# Minibinder mutations against a Micromonospora 3-oxoacyl-ACP reductase

The target is a 3-oxoacyl-ACP reductase from Micromonospora, or possibly one domain of it.

Target sequence: MVAVVTGAAGAMGGAIAAELGARGHAVVLADISGRRLAEAADRLTADGRVAHPYRCDVTDRAEAEALAASALAAFGRVDVLVNVVGGYRGRMYEHVLDIPLDRFDEAVRLNLRGTFNLTQLFGRHMRERGAGRIVNISSVAKDGASGQADYAAAKAGVVAFTRSCALELGPAVTVNAVAPGVIRTSVMERIPADVQARYRERIPLGDFGDPVDVARAVAFLAGDDGRYVTGEVIHVSGGFFGCL

Starting minibinder, 94 residues: SSIFDDDDDIEDFFDMFEKMLLFIVDEFEEAKKKGKATEEKQKEFEKVIRAQNALFAAVLKIEDNDDDDDDDDLKKIADDLLDDFLSALQKFLR

This is the structural model for those sequences.
Amino acid sequence: MVAVVTGAAGAMGGAIAAELGARGHAVVLADISGRRLAEAADRLTADGRVAHPYRCDVTDRAEAEALAASALAAFGRVDVLVNVVGGYRGRMYEHVLDIPLDRFDEAVRLNLRGTFNLTQLFGRHMRERGAGRIVNISSVAKDGASGQADYAAAKAGVVAFTRSCALELGPAVTVNAVAPGVIRTSVMERIPADVQARYRERIPLGDFGDPVDVARAVAFLAGDDGRYVTGEVIHVSGGFFGCL
Amino acid sequence: SSIFDDDDDIEDFFDMFEKMLLFIVDEFEEAKKKGKATEEKQKEFEKVIRAQNALFAAVLKIEDNDDDDDDDDLKKIADDLLDDFLSALQKFLR
Repeated sequence: MVAVVTGAAGAMGGAIAAELGARGHAVVLADISGRRLAEAADRLTADGRVAHPYRCDVTDRAEAEALAASALAAFGRVDVLVNVVGGYRGRMYEHVLDIPLDRFDEAVRLNLRGTFNLTQLFGRHMRERGAGRIVNISSVAKDGASGQADYAAAKAGVVAFTRSCALELGPAVTVNAVAPGVIRTSVMERIPADVQARYRERIPLGDFGDPVDVARAVAFLAGDDGRYVTGEVIHVSGGFFGCL
Repeated sequence: SSIFDDDDDIEDFFDMFEKMLLFIVDEFEEAKKKGKATEEKQKEFEKVIRAQNALFAAVLKIEDNDDDDDDDDLKKIADDLLDDFLSALQKFLR
């Protein structure tokens, strides 16, 4: 089994790559950061996994095409695509009436374009082979976020795109999304305990998630146990904004 | 010690703080719904938002710095802004 994971140099993408590797996948690790990507690949190979790092800006169509060619040249097949790349550029909070046009365009590009590019390339391959799994990373912000209307629209777009692809790529390919909530990072150690306590109060399960919590949900959707799940969105949020 | 001395922490910073903004905004919106968005509470919220936006801009400059010029000045600025943000956030959540 061969998995392509984008954003693989980040905490979430790295955890997903490690989990799929532990489940027996050869892993293609794609990220725009070459140095951090090599480090992520080395951790997998140190654990005895097959890792193929590939530096790529997935929002650039020619680079996405080169990634697909490289993965297929190395392994002859791709069984799983995990689209993790997303993010935020510029001011985090902006009132909806004040969002600059270029910020809106960047939010769509950063959070949706790469998913679109790679889904076309690998989805075609998977359909031709008669089997595949696509898992897209959205966010709890998909349901609306005051001050982040552009980001929320892009992350909701991931959900709608997921559902359209599931309808069209079935029966051969499943397409699902995971919507993470607040996932712990190393920055947590700098956050004062009283601030952390206020945040935990808003989470029904009483604590932040870890990258491995997201990775396990992705691995479920990517594996045989997820074979009858398609067009779905799984919240991994401890219940924070995870209502229906 | 500075979390910005480790490049891996900068990437984790972006992921974490994206979600923290949801909490900050939701806290203020709940205060407004309950009629508790006093003039002082609104000033505190605005200070938190300005501090977070300034911090994000500084951290983004560290990520985008391709020059081999000294990153230490950028990281010190980001550390000071992080302290400003956390102080404002503690007051707002009090």

The site takes in the target's Y88–Y93 loop, the region from S139 to Y151, the loops and helices from G181 to R202, F240, and a basic patch at R35 and R36. All structures and binding outcomes here are computed, and none has been tested by experiment. Each mutant is compared with the parent sequence, the best design up to that point.

1. D7E leaves predicted binding about the same. In the binder's N-terminal loop, D7 forms a salt bridge with target R35, while the longer E7 only grazes target R36. That bridge appears dispensable, and the parent sequence stays.

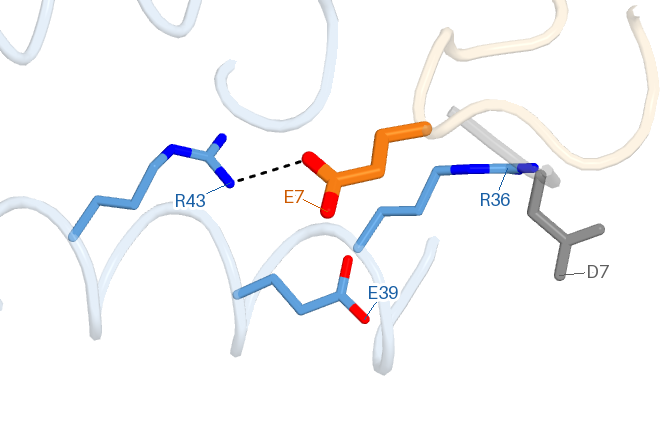
D7E near target R36, E39 and R43, with the old binder laid onto the new pose, the old side chain gray, the new one orange and target residues blue. Here and below, any dashes link polar atoms that lie close in one sampled model; the discussion ignores those that don't recur across predictions.

2. D12E, L82N and Q90N together give a poorer predicted binder and are dropped. In binder helix 1, E12 keeps the hydrogen bond to target S186, and position 82 in helix 3 has no steady contact before or after. The shorter N90 gives up Q90's hydrogen bond to target D194 and its packing on P192 and V195. A looser helix 3 is a plausible cause, though no mutation is tested alone.

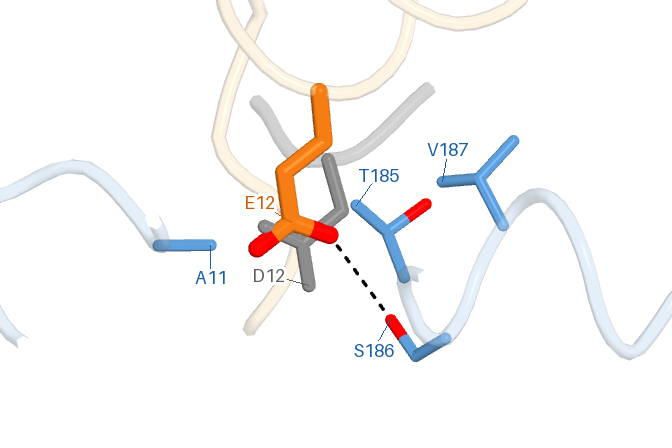
D12E with target A11, T185, S186 and V187.

3. I3G makes little difference to predicted binding and is not kept. The binder's loop residue I3 rests on target V187 and R190, whereas glycine only brushes R190. This packing near the chain's end probably contributes little.

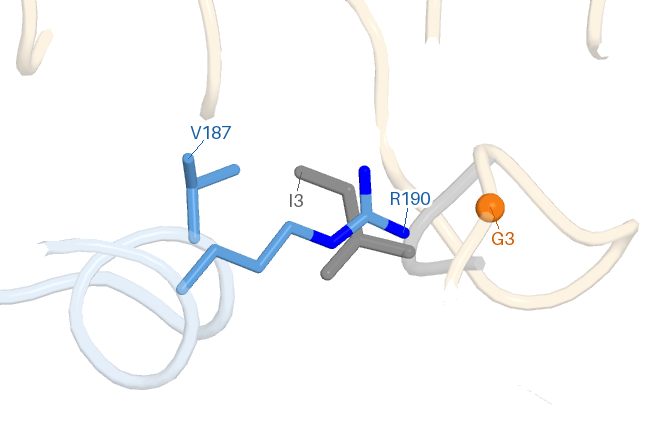
I3G with target V187 and R190.

4. With E18G, M20W and E29M, all in helix 1, the mutant is a poorer predicted binder. Glycine loses E18's hydrogen bond and packing with target Y151. W20 keeps the methionine's contacts with target I191 and Y199 and adds V195, while M29 scarcely reaches the target. Emptying position 18 with a residue that also weakens helices may be the cost, but the three effects cannot be separated. All are discarded.

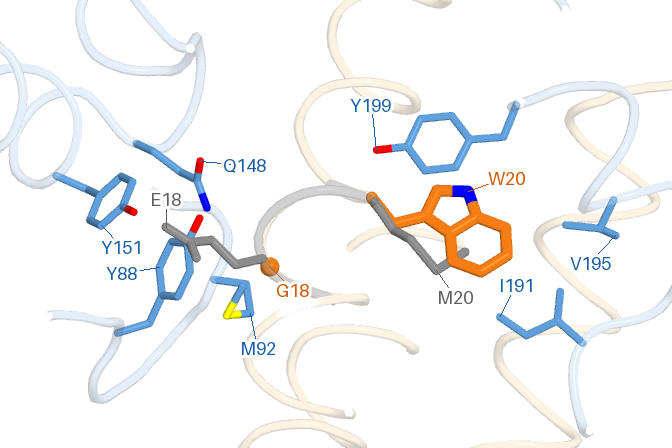
M20W and E18G with target Y88, M92, Q148, Y151, I191, V195 and Y199.

5. F17L is about as good a predicted binder as the parent sequence. In helix 1, leucine packs against target M92, which the phenylalanine hardly reaches. The added contact brings no clear benefit, so F17 stays.

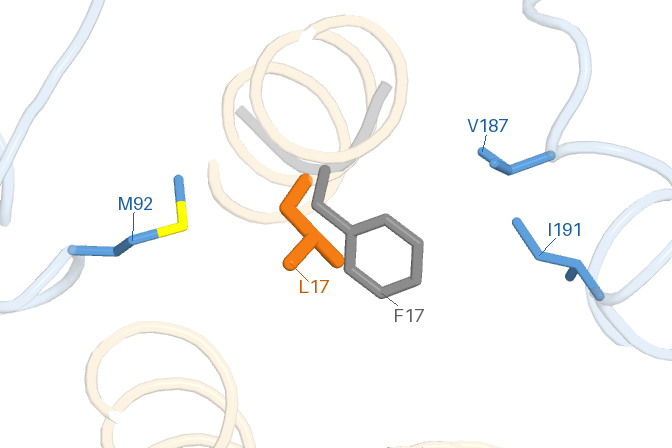
F17L with target M92, V187 and I191.

6. E18L is a better predicted binder and becomes the parent sequence. Leucine gives up the glutamate's hydrogen bond to target Y151 but packs on both Y151 and Q148, and binder F14 gains contacts with these two and M92. This partly enclosed spot seems to suit a nonpolar side chain, which avoids the cost of stripping water from a charge.

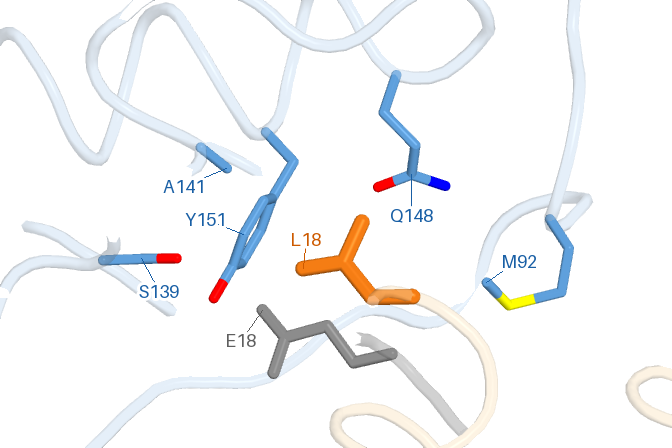
E18L with target M92, S139, A141, Q148 and Y151.

7. I49A makes a far poorer predicted binder and is rejected. From helix 2, I49 lies against the ring of target Y93, which alanine is too short to hold. Binder F14 also loses its packing on target Y88 and M92. The isoleucine probably helps seat the binder against this whole loop, and a new salt bridge from binder E63 to target R89 does not compensate.

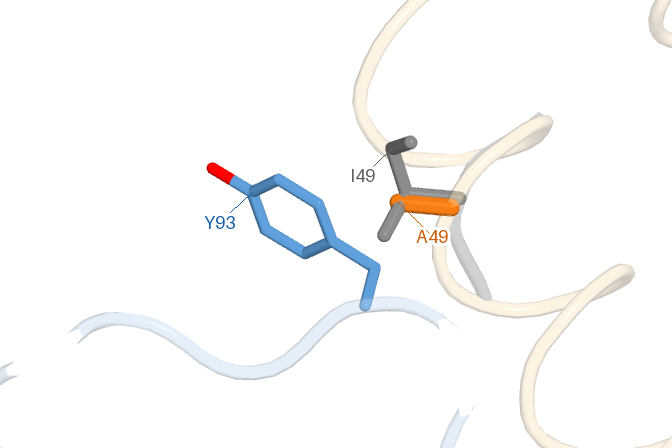
I49A with target Y93.

8. F13M yields a better predicted binder and is carried forward. Both side chains pack from helix 1 on target V187, so the local contact does not explain the gain. Elsewhere, binder I10 and E11 engage target R89, and binder L21 packs on target M92. Flexible methionine may let the helix settle more comfortably than a rigid ring does.

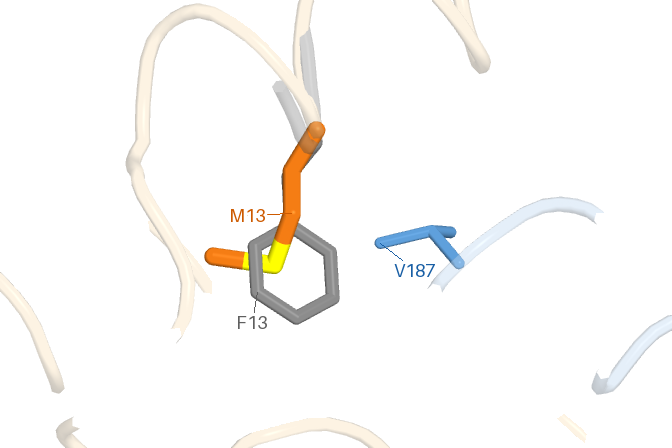
F13M with target V187.

9. F14P, M16H and F56H combine into a better predicted binder, the new parent sequence. The pose shifts. Near the start of helix 1, proline gives up most of F14's packing on target Y88, M92, Q148 and Y151. H16 loses the methionine's contact with target M188, keeps V187 and hydrogen-bonds to T185. In helix 2, H56 retains F56's contact with target M92, adds packing on Y88 and R89, and hydrogen-bonds to the backbone of Y88 and G90. A polar ring plausibly suits exposed loop backbone, but the gain belongs to the three mutations as a set.

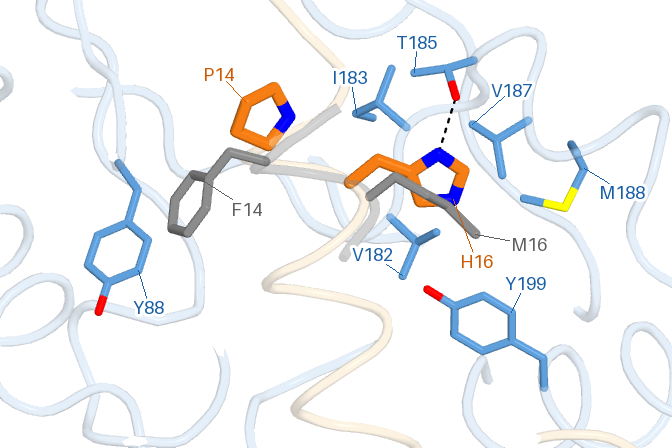
M16H and F14P with target Y88, V182, I183, T185, V187, M188 and Y199.

10. D7E, on the current parent sequence, is neither a better nor a poorer predicted binder. Here both acids form salt bridges with target R35 and R36, so side-chain length seems unimportant in this loop. D7 is retained.

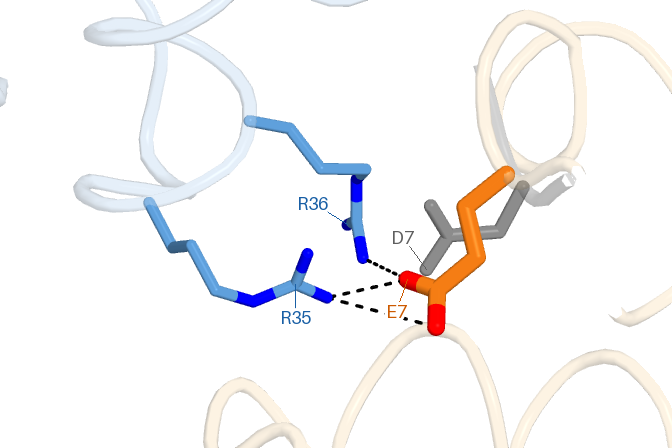
D7E with target R35 and R36.

11. L86Q leaves predicted binding essentially level and is not adopted. In helix 3, L86 covers target R190, I191 and P192, while glutamine keeps only P192. The position apparently tolerates a polar residue with less packing.

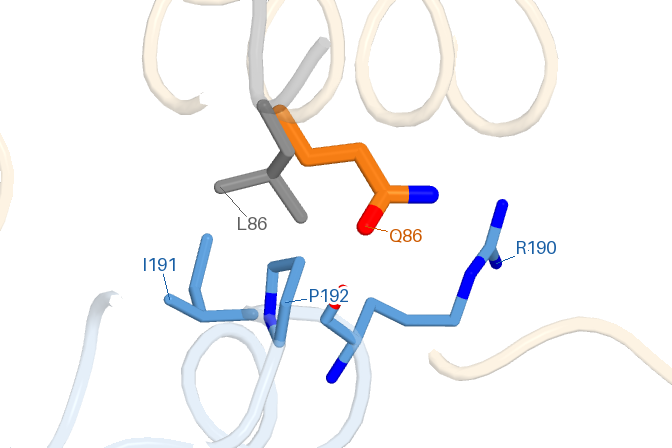
L86Q with target R190, I191 and P192.

12. H16L gives a comparable predicted binder, so H16 remains. Leucine cannot form the hydrogen bond to target T185, but it packs on T185 and V187 and adds M188. Either the extra packing offsets the bond or the bond matters little.

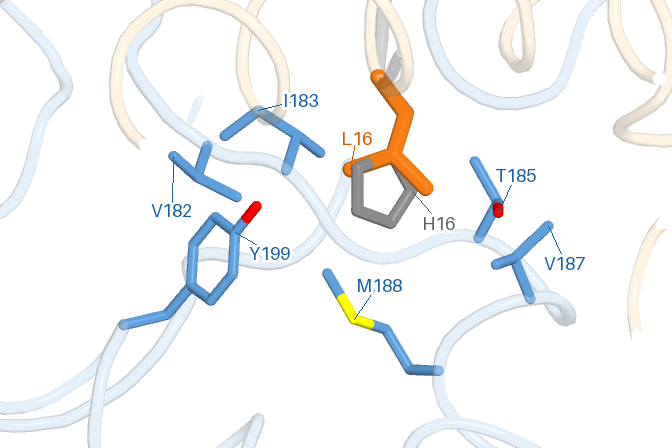
H16L with target V182, I183, T185, V187, M188 and Y199.

13. L21A has no clear effect on predicted binding and is set aside. In helix 1, L21 touches target M92 and Y93, and alanine keeps only M92. Binder F45 also loses contact with target Y93. Given the result for I49A, the residues around this tyrosine appear to matter unequally.

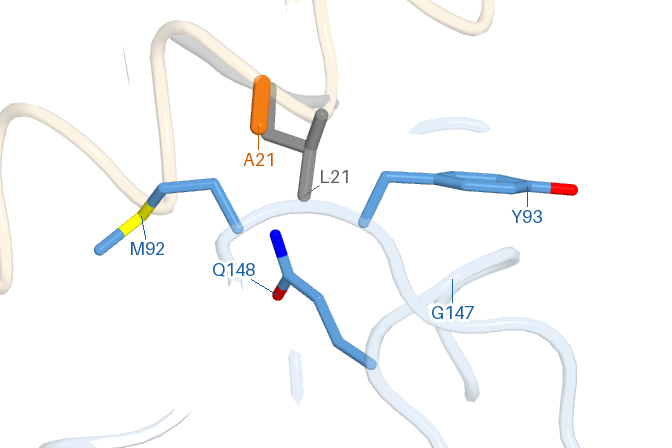
L21A with target M92, Y93, G147 and Q148.

14. D15F, L22M and D26G, all in helix 1, roughly match the parent sequence as a predicted binder. F15 trades a hydrogen bond to target Y151 for packing on G86, G87 and Y151. M22 adds target V140 and F241 to the leucine's A145 and F240. G26 loses the salt bridge to target R202 and hydrogen-bonds to it through the backbone. Gains and losses may cancel, and none is kept.

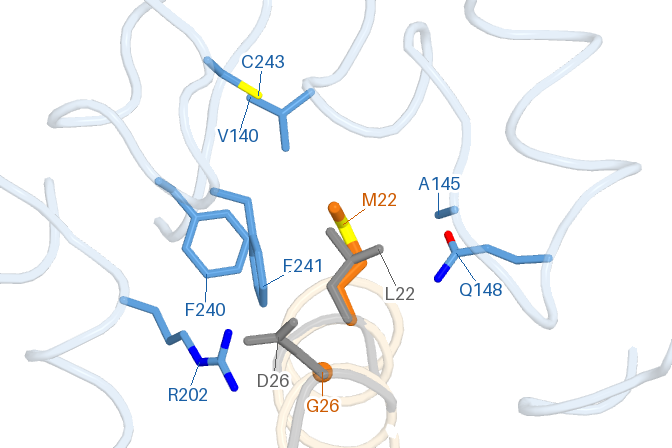
L22M and D26G with target V140, A145, Q148, R202, F240, F241 and C243.

15. D26W is an equally good predicted binder, or nearly so. Tryptophan still packs on target R202, but the salt bridges from binder positions 26 and 30 to that arginine disappear. Those pairs seem replaceable, perhaps because they are exposed to water. The parent sequence stands.

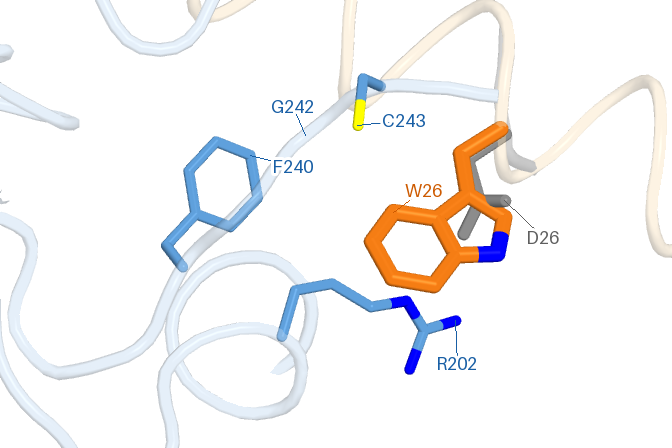
D26W with target R202, F240, G242 and C243.

16. K19S leaves predicted binding much as it was and is not retained. From helix 1, K19 packs on target V140 and G181 and hydrogen-bonds to the backbone of P180 and G181. Serine has only a hydrogen bond from its own backbone to target Y199. The contacts do not explain why this costs so little.

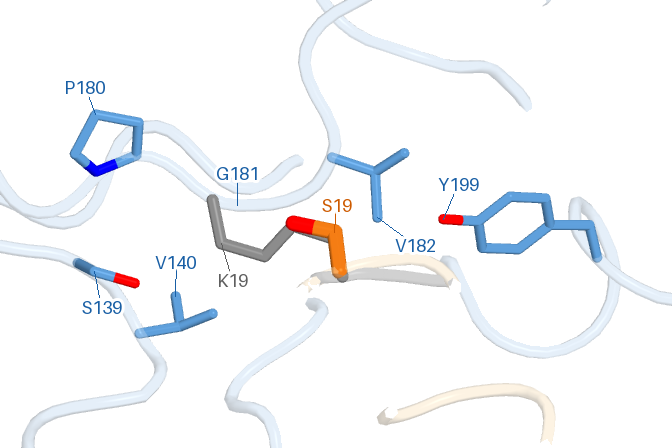
K19S with target S139, V140, P180, G181, V182 and Y199.

The best design overall is mutant 9, a far better predicted binder than the starting sequence, with a confidently modelled interface. It carries F13M, F14P, M16H, E18L and F56H.

Final sequence: SSIFDDDDDIEDMPDHFLKMLLFIVDEFEEAKKKGKATEEKQKEFEKVIRAQNALHAAVLKIEDNDDDDDDDDLKKIADDLLDDFLSALQKFLR

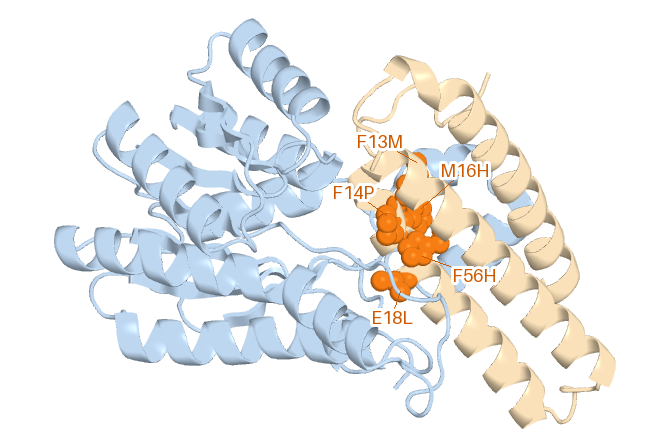
The final complex, with the target pale blue, the binder pale orange and side chains that differ from the start as orange spheres.

## What the predictions favor

The predictions favor nonpolar packing around the target's Y88–Y93 loop and Y151. Binder position 49 needs a substantial hydrophobic side chain, such as isoleucine, against target Y93. Position 18 does better with leucine than glutamate against target Q148 and Y151, and position 13 with methionine than phenylalanine at target V187. Binder P14, H16 and H56 are favored as a group, with H56 bonding to the target loop's backbone, although leucine serves about as well at 16.

Binder F23 lies on target Y199, E27 pairs with target R198 and R202, and N53 bonds to the backbone of target M92, but their importance is untested. Binder positions 3, 7, 17, 19, 21, 26 and 86 each tolerate the single substitutions tried, so contacts alone are a weak guide to what matters.

Above all, avoid shrinking binder I49. Glycine at 18 and asparagine at 90 also warrant caution, though each appears only alongside other mutations in a poorer predicted binder.